Q: What surface does the binder cover? The target is a response regulator from Bacillales, possibly just one domain of it.

Target sequence: MTLSIMIVDDDVVSRSMLHDIIESCGIGELAGMAEGGIEGARMIMDLRPDVVLIDLLMPDQDGIETLAKLRHNGYTGKFIMISQVENKEMVGEAYQNGIEFFIHKPINRVEVEHVLSKVNDQWKYERYVLGNQAFHGQIKYGGIPSRIQRTNGS

Starting minibinder, 93 residues: MTPEEKEVLEMAEEALRESEEIVAAVKNTESLEEAEEALKALLDYVVYIGFLLNYAKEQGFSAEAIIKLVDVKKGAGNLYFEIYRLYKRLEAQ

The two are predicted to dock like this:
């Protein structure tokens, strides 16, 4: 079970760096790359990746608008936003539109690898939990992983 | 909200409070290493709250519960960004 990843960023350096990180870290596989939001949205609907690494500021269609249109069209994959934007209101808007995490540029290999690792672990766990009712019955201590130290009083 | 919805929201809010404690502990640090370690911990809390939100959506929680969980996640993301700015300031010194 391998995480399928797509990159949407109009900057060739950013796309190249993210491509190299994905290939070197062994977390998931690159499904494709797009240079803008409009082309990216078409490719995402065709390829149905599990995770999209997307820039916020793109000349044709920004990342938030792209995400919103994809959600409206039924795409349910995960978004990680990677952008130089530091405006707290815009970062908050990205979270309100359902991104998993916001990574600030410049791209840091260790940070991207760590975020991808955590998102991959979450993706595997979600698939396991949803696909296995017996596992839910075995987690009687509140049904939420972070509460595993609770005694069996719930 | 149902008892389960309240429990999940309380877990998310606890994670946010723990994130706030991390920020308070390091907001005046001059140590790049301390800021970096704080960022790693804050990321784990954002991801954990994200899991709770996805769980809530999959369990069909009410719109009220989902909206509150999204707000908690936004709060945790903003705390990460606050320490990110601190980290960048220290790195530039």
């Amino acid at each position: 079970m391998t995480l399928s990843i797509m990159i949407v960023d109009d900057d060739v350096v950013s796309r190249s760096m993210l491509h190299d990180i994905i290939e070197s870290c062994g977390i998931g596989e690159l499904a494709g790359m797009a240079e803008g939001g409009i082309e990216g949205a078409r490719m995402i609907m065709d390829l149905r990746p599990d995770v999209v690494l997307i820039d916020l500021l793109m000349p044709d269609q920004d990342g938030i608008e792209t995400l919103a249109k994809l959600r409206h069209n039924g795409y349910t994959g995960k978004f990680i936003m990677i952008s130089q934007v530091e405006n707290k209101e815009m970062v908050g808007e990205a979270y309100q539109n359902g991104i998993e995490f916001f990574i600030h540029k410049p791209i840091n290999r260790v940070e991207v690898e760590h975020v991808l690792s955590k998102v991959n672990d979450q993706w595997k766990y979600e698939r396991y939990v949803l696909g296995n009712q017996a596992f839910h019955g075995q987690i009687k201590y509140g049904g939420i992983p972070s509460r595993i130290q609770r005694t069996n009083g719930s | 909200m149902t008892p389960e919805e309240k429990e999940v929201l309380e877990m998310a809010e606890e994670a946010l409070r723990e994130s706030e404690e991390i920020v308070a502990a390091v907001k005046n640090t001059e140590s790049l290493e301390e800021a970096e370690e704080a960022l790693k911990a804050l990321l784990d809390y954002v991801v954990y709250i994200g899991f709770l939100l996805n769980y809530a959506k999959e369990q069909g929680f009410s719109a009220e519960a989902i909206i509150k969980l999204v707000d908690v996640k936004k709060g945790a993301g903003n705390l990460y960004f606050e320490i990110y700015r601190l980290y960048k300031r220290l790195e530039a010194q």

A: The binder's second and third helices lie across target strand residues Phe101 and His104 and the neighboring helices, which carry Tyr95, His114, Lys118 and Gln122. All structures and binding outcomes here are computed, not measured.

Q: Is R85Q+Y87R predicted to strengthen or weaken the complex?

A: To strengthen it. Neither Arg85 nor Tyr87, on the binder's third helix, holds a steady target contact. Gln85 has none either, and Arg87 only grazes target Glu111. Binder Lys88, however, gains a salt bridge to target Glu86, so the benefit may be indirect. The pair is kept, and this variant becomes the reference, the best design so far.

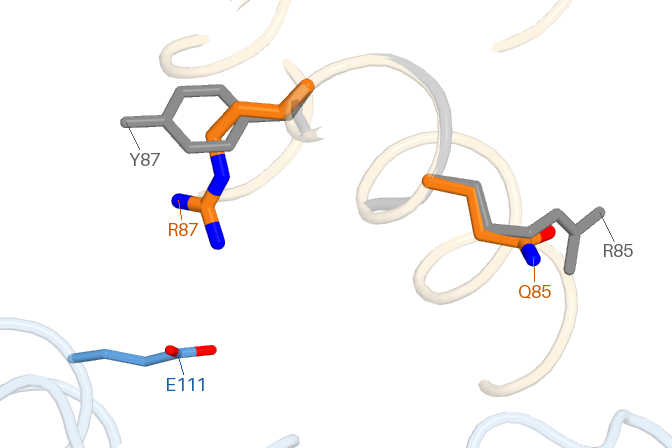
R85Q+Y87R near target Glu111, with old side chains gray, new ones orange and target residues blue. These views use one predicted model apiece and draw its polar contacts as dashes; the description keeps to bonds found in a majority of the models.

Q: Is the binder expected to be worse than the reference after D44Y+V47T?

A: Yes, far worse. In the reference's second helix, Asp44 forms a salt bridge with target Lys118 and touches Tyr141, while Val47 rests against target Lys118 and Gln122. The variant has no reliable docking position. Losing the charge pair or putting a hydroxyl into a packed spot could be responsible. Both swaps are dropped.

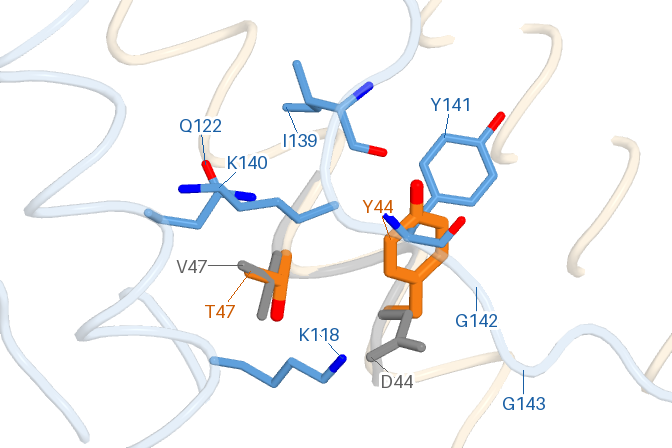
D44Y+V47T overlaid on the reference pose, with target Lys118, Gln122 and Tyr141.

Q: Could I22E boost predicted affinity?

A: No, it likely stays level. Position 22, on the binder's first helix, makes no lasting target contact as isoleucine or glutamate. New contacts elsewhere, with target Pro145 and Gln96, bring no evident benefit. The reference stands.

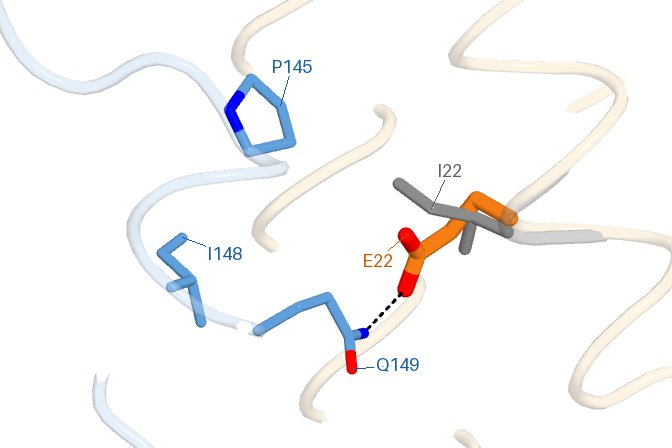
I22E with target Pro145, Ile148 and Gln149.

Q: Rank K73H against the reference: which is predicted to bind more strongly?

A: The variant appears stronger. Lys73, on the binder's third helix, lies against target Tyr95, forms a salt bridge with Glu100 and hydrogen-bonds to the Ile99 backbone. His73 keeps the packing against Tyr95 and Glu100 but bonds to the Glu100 backbone, giving up the salt bridge. Binder Asp44 gains a hydrogen bond to target His114, and binder Asn54 switches from target Glu126 to Glu100. A compact ring that can hydrogen-bond may fit better than a flexible chain. His73 is carried forward.

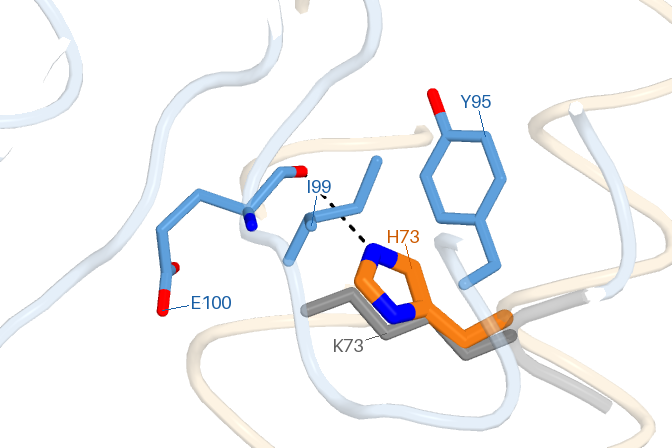
K73H with target Tyr95, Ile99 and Glu100.

Q: How does A15P+K74P alter the modelled interaction?

A: It is diminished. Binder position 15 is off the interface before and after. Binder Lys74 lies against target Gly92 and Tyr95, whereas Pro74 meets Phe101 in a different pose. Proline lacks the amide hydrogen that helices rely on, so either swap could distort its helix. Neither is kept.

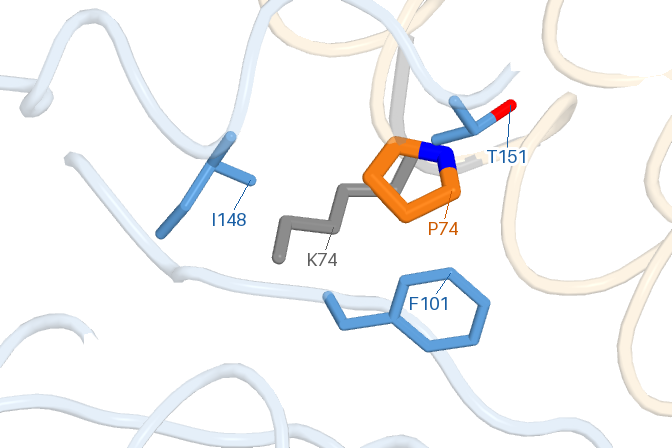
K74P with the reference laid onto the variant's pose, near target Phe101, Ile148 and Thr151.

Q: Does Y55I strengthen or weaken the predicted complex?

A: It strengthens it. Tyr55, on the binder's second helix, touches target Phe135 and hydrogen-bonds to its backbone. Ile55 loses that bond but nestles against Glu126, Leu130 and Phe135. The pose shifts, and binder Tyr84 gains a hydrogen bond to target Glu86. A shorter, branched hydrophobic side chain plausibly lets the helix settle more comfortably. Ile55 joins the reference.

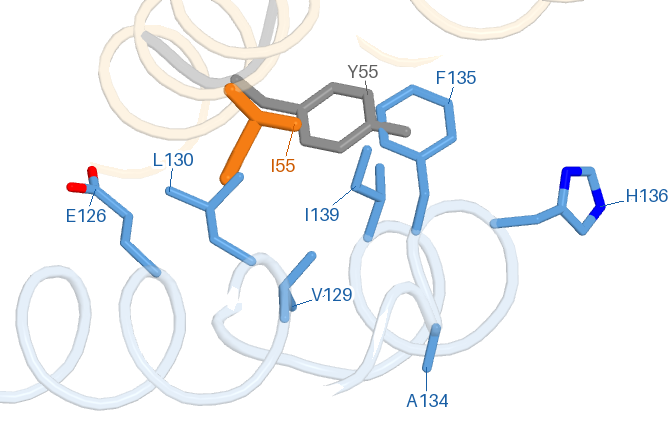
Y55I with target Glu126, Leu130 and Phe135.

Q: Is I22M predicted to make a worse binder than the reference?

A: No, it binds about the same in the model. Methionine, like isoleucine and glutamate, finds no stable target partner at binder position 22, which seems to matter little to the interface. Ile22 stays.

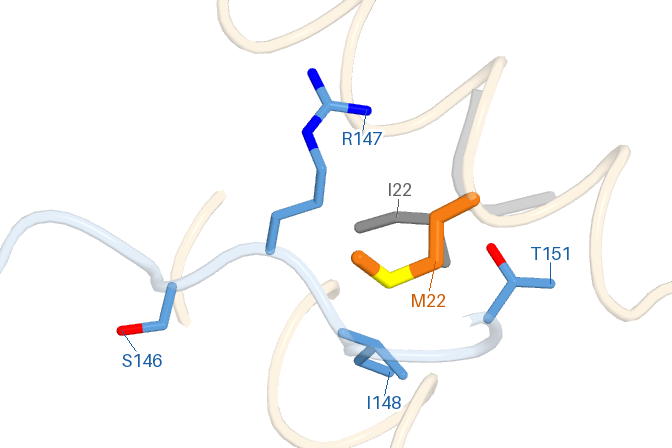
I22M with target Ser146, Arg147 and Ile148.

Q: Could E58R+F81L raise the computed affinity?

A: Yes, it likely does. On the binder's second helix, Arg58 retains Glu58's contact with target Leu130 and adds a hydrogen bond to the Gly131 backbone. On the third, Leu81 keeps Phe81's contacts with target Glu86 and Lys88, trading Asn87 and His104 for Val91. Binder Val47 moves from target Lys118 to Phe101, and binder Gln85 bonds to the Glu86 backbone as Tyr84 loses its bond to that target residue. Arginine's reach and leucine's hydrophobic fit could each help, but their effects cannot be separated. Both are adopted.

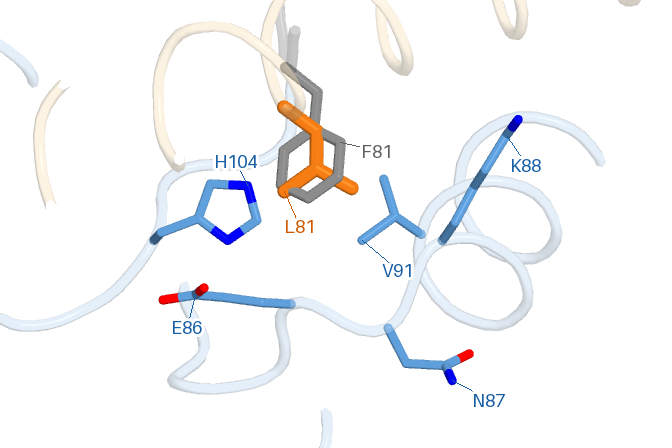
F81L with target Glu86, Lys88, Val91 and His104.

Q: Between V46L and the reference, which is expected to bind more strongly?

A: The reference. Valine and leucine at position 46, on the binder's second helix, both sit against target Tyr95 and Phe101, so the contacts do not explain the decline. The larger leucine may crowd an already filled space. Val46 remains.

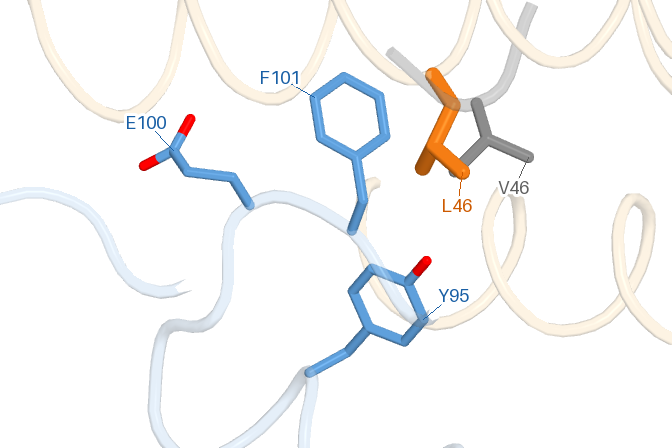
V46L with target Tyr95, Glu100 and Phe101.

Q: State how G77P changes the predicted interaction.

A: It weakens. Gly77, on the binder's third helix, just brushes target Tyr95, while Pro77 presses against it. Binder His73 loses its packing and hydrogen bond with target Glu100, and binder Val70 leaves target Gln96. Proline may bend the helix or prop it away, and polar contacts gained elsewhere do not compensate. The swap is discarded.

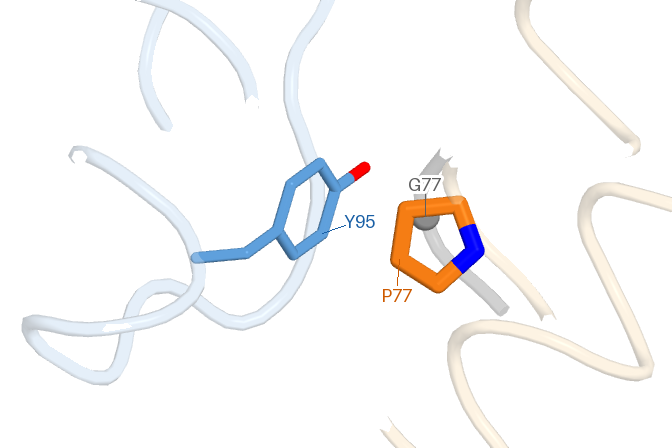
G77P beside target Tyr95.

Q: Should E14D+Q59N strengthen or weaken the modelled complex?

A: Neither. Binder position 14 stays clear of the target with either acid. Binder Asn59 preserves Gln59's packing and backbone hydrogen bond with target Phe135, and also touches Ala134. The shorter amide seems to do the same job. The reference is unchanged.

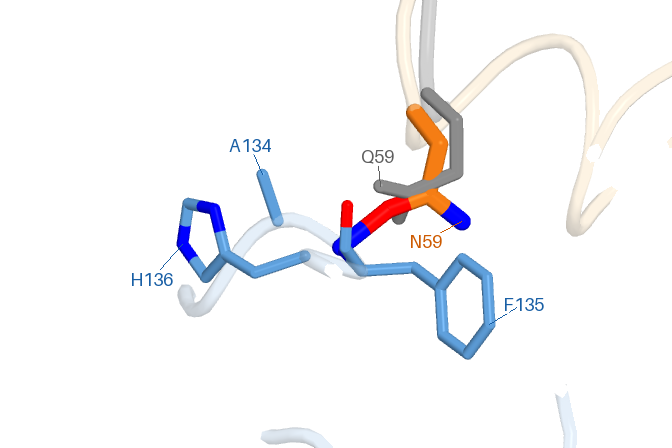
Q59N with target Ala134, Phe135 and His136.

Q: After K57F+G77A, is predicted binding worse than the reference's?

A: Yes, it is worse. Neither lysine nor phenylalanine at binder position 57 engages the target steadily. Binder Ala77 meets target Tyr95 more fully than glycine, but His73 again loses target Glu100, and binder Leu81 leaves target Glu86. Since alanine suits helices, the resemblance to proline suggests a lack of room, though K57F may contribute. Both are set aside.

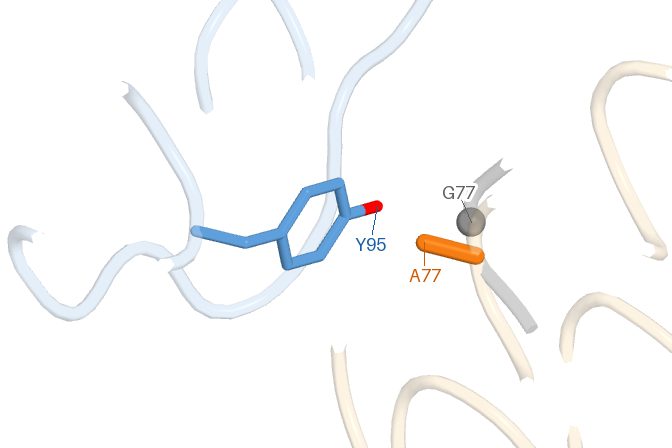
G77A beside target Tyr95.

Q: Could H73E boost the expected affinity?

A: No, it likely reduces it greatly. Binder His73 holds target Tyr95 and Glu100, while Glu73 holds nothing consistently. The pose shifts, binder Asp44 loses its bond to target His114, and binder Val47 and Phe51 lose contacts with target Gln122. Repulsion from target Glu100 is a plausible cause, since lysine and histidine both sit against it. His73 is retained.

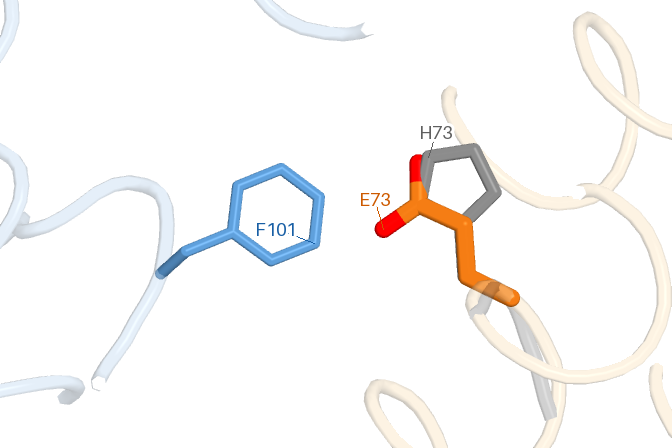
H73E with the reference laid onto the variant's pose, near target Phe101.

Q: How does E14Q+Y84V rank against the reference in predicted strength?

A: They look equivalent. Binder position 14 still has no target partner. Tyr84, on the binder's third helix, touches target Glu86 and His104 and hydrogen-bonds to the Lys105 backbone. Val84 keeps only His104, which binder Tyr80 now also touches, while binder Leu81 loses target Val91. Tyr84's extra contacts seem dispensable, but the swaps are not adopted.

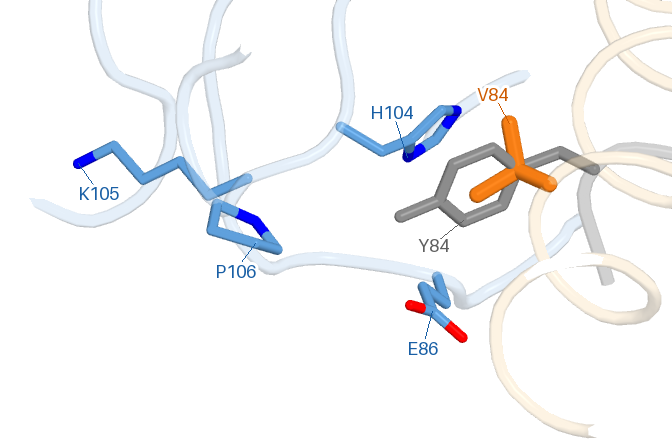
Y84V with target Glu86, His104 and Lys105.

Q: What does Y80D do to the computed interaction?

A: It leaves it essentially unaltered. Binder Tyr80 lies against target Phe101 and hydrogen-bonds to Glu111, while Asp80 keeps only the Phe101 contact. New links from binder Glu7 to target Lys140 and from binder Tyr84 to target Glu86 may offset the loss. Tyr80 stays.

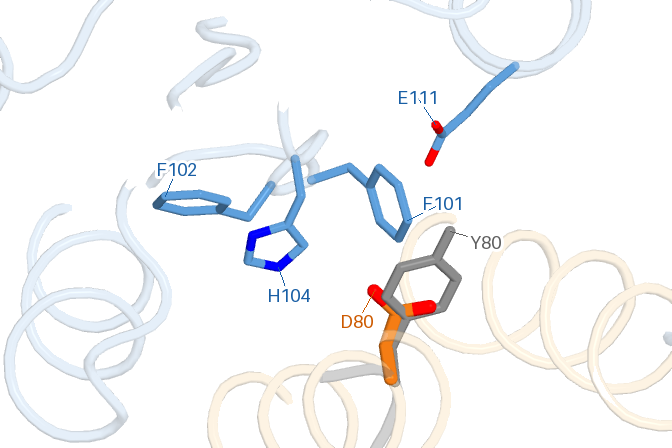
Y80D with target Phe101, His104 and Glu111.

Q: Which design is best overall?

A: The one carrying Y55I+E58R+K73H+F81L+R85Q+Y87R. It is predicted to bind far better than the start, with a confidently modelled interface.

Final sequence: MTPEEKEVLEMAEEALRESEEIVAAVKNTESLEEAEEALKALLDYVVYIGFLLNIAKRQGFSAEAIIKLVDVHKGAGNLYLEIYQLRKRLEAQ

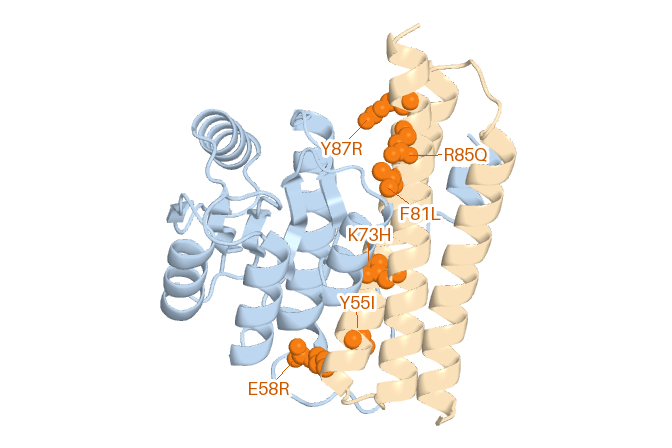
The final complex, with the target pale blue, the binder pale orange and side chains that differ from the start as orange spheres.

Q: What does this target want from a binder?

A: The predictions favor a hydrophobic center, with binder Leu43, Val46 and Val47 against target Phe101, and Phe51 against target Gln122 and Tyr125. Beside target Tyr95 and Glu100, they favor histidine at binder position 73 and glycine at 77. Binder Asp44 supplies a polar link to target His114.

Toward the edges, they prefer isoleucine to tyrosine at binder position 55, although its own contacts are not evident in the final model. Arg58 with Leu81, and Gln85 with Arg87, are supported only as pairs. Binder positions 14, 22, 59, 80 and 84 tolerate the swaps tried.

The predictions argue against an acid at binder position 73, extra bulk at 46 and probably 77, prolines within the helices, and replacing Asp44 and Val47 together with tyrosine and threonine.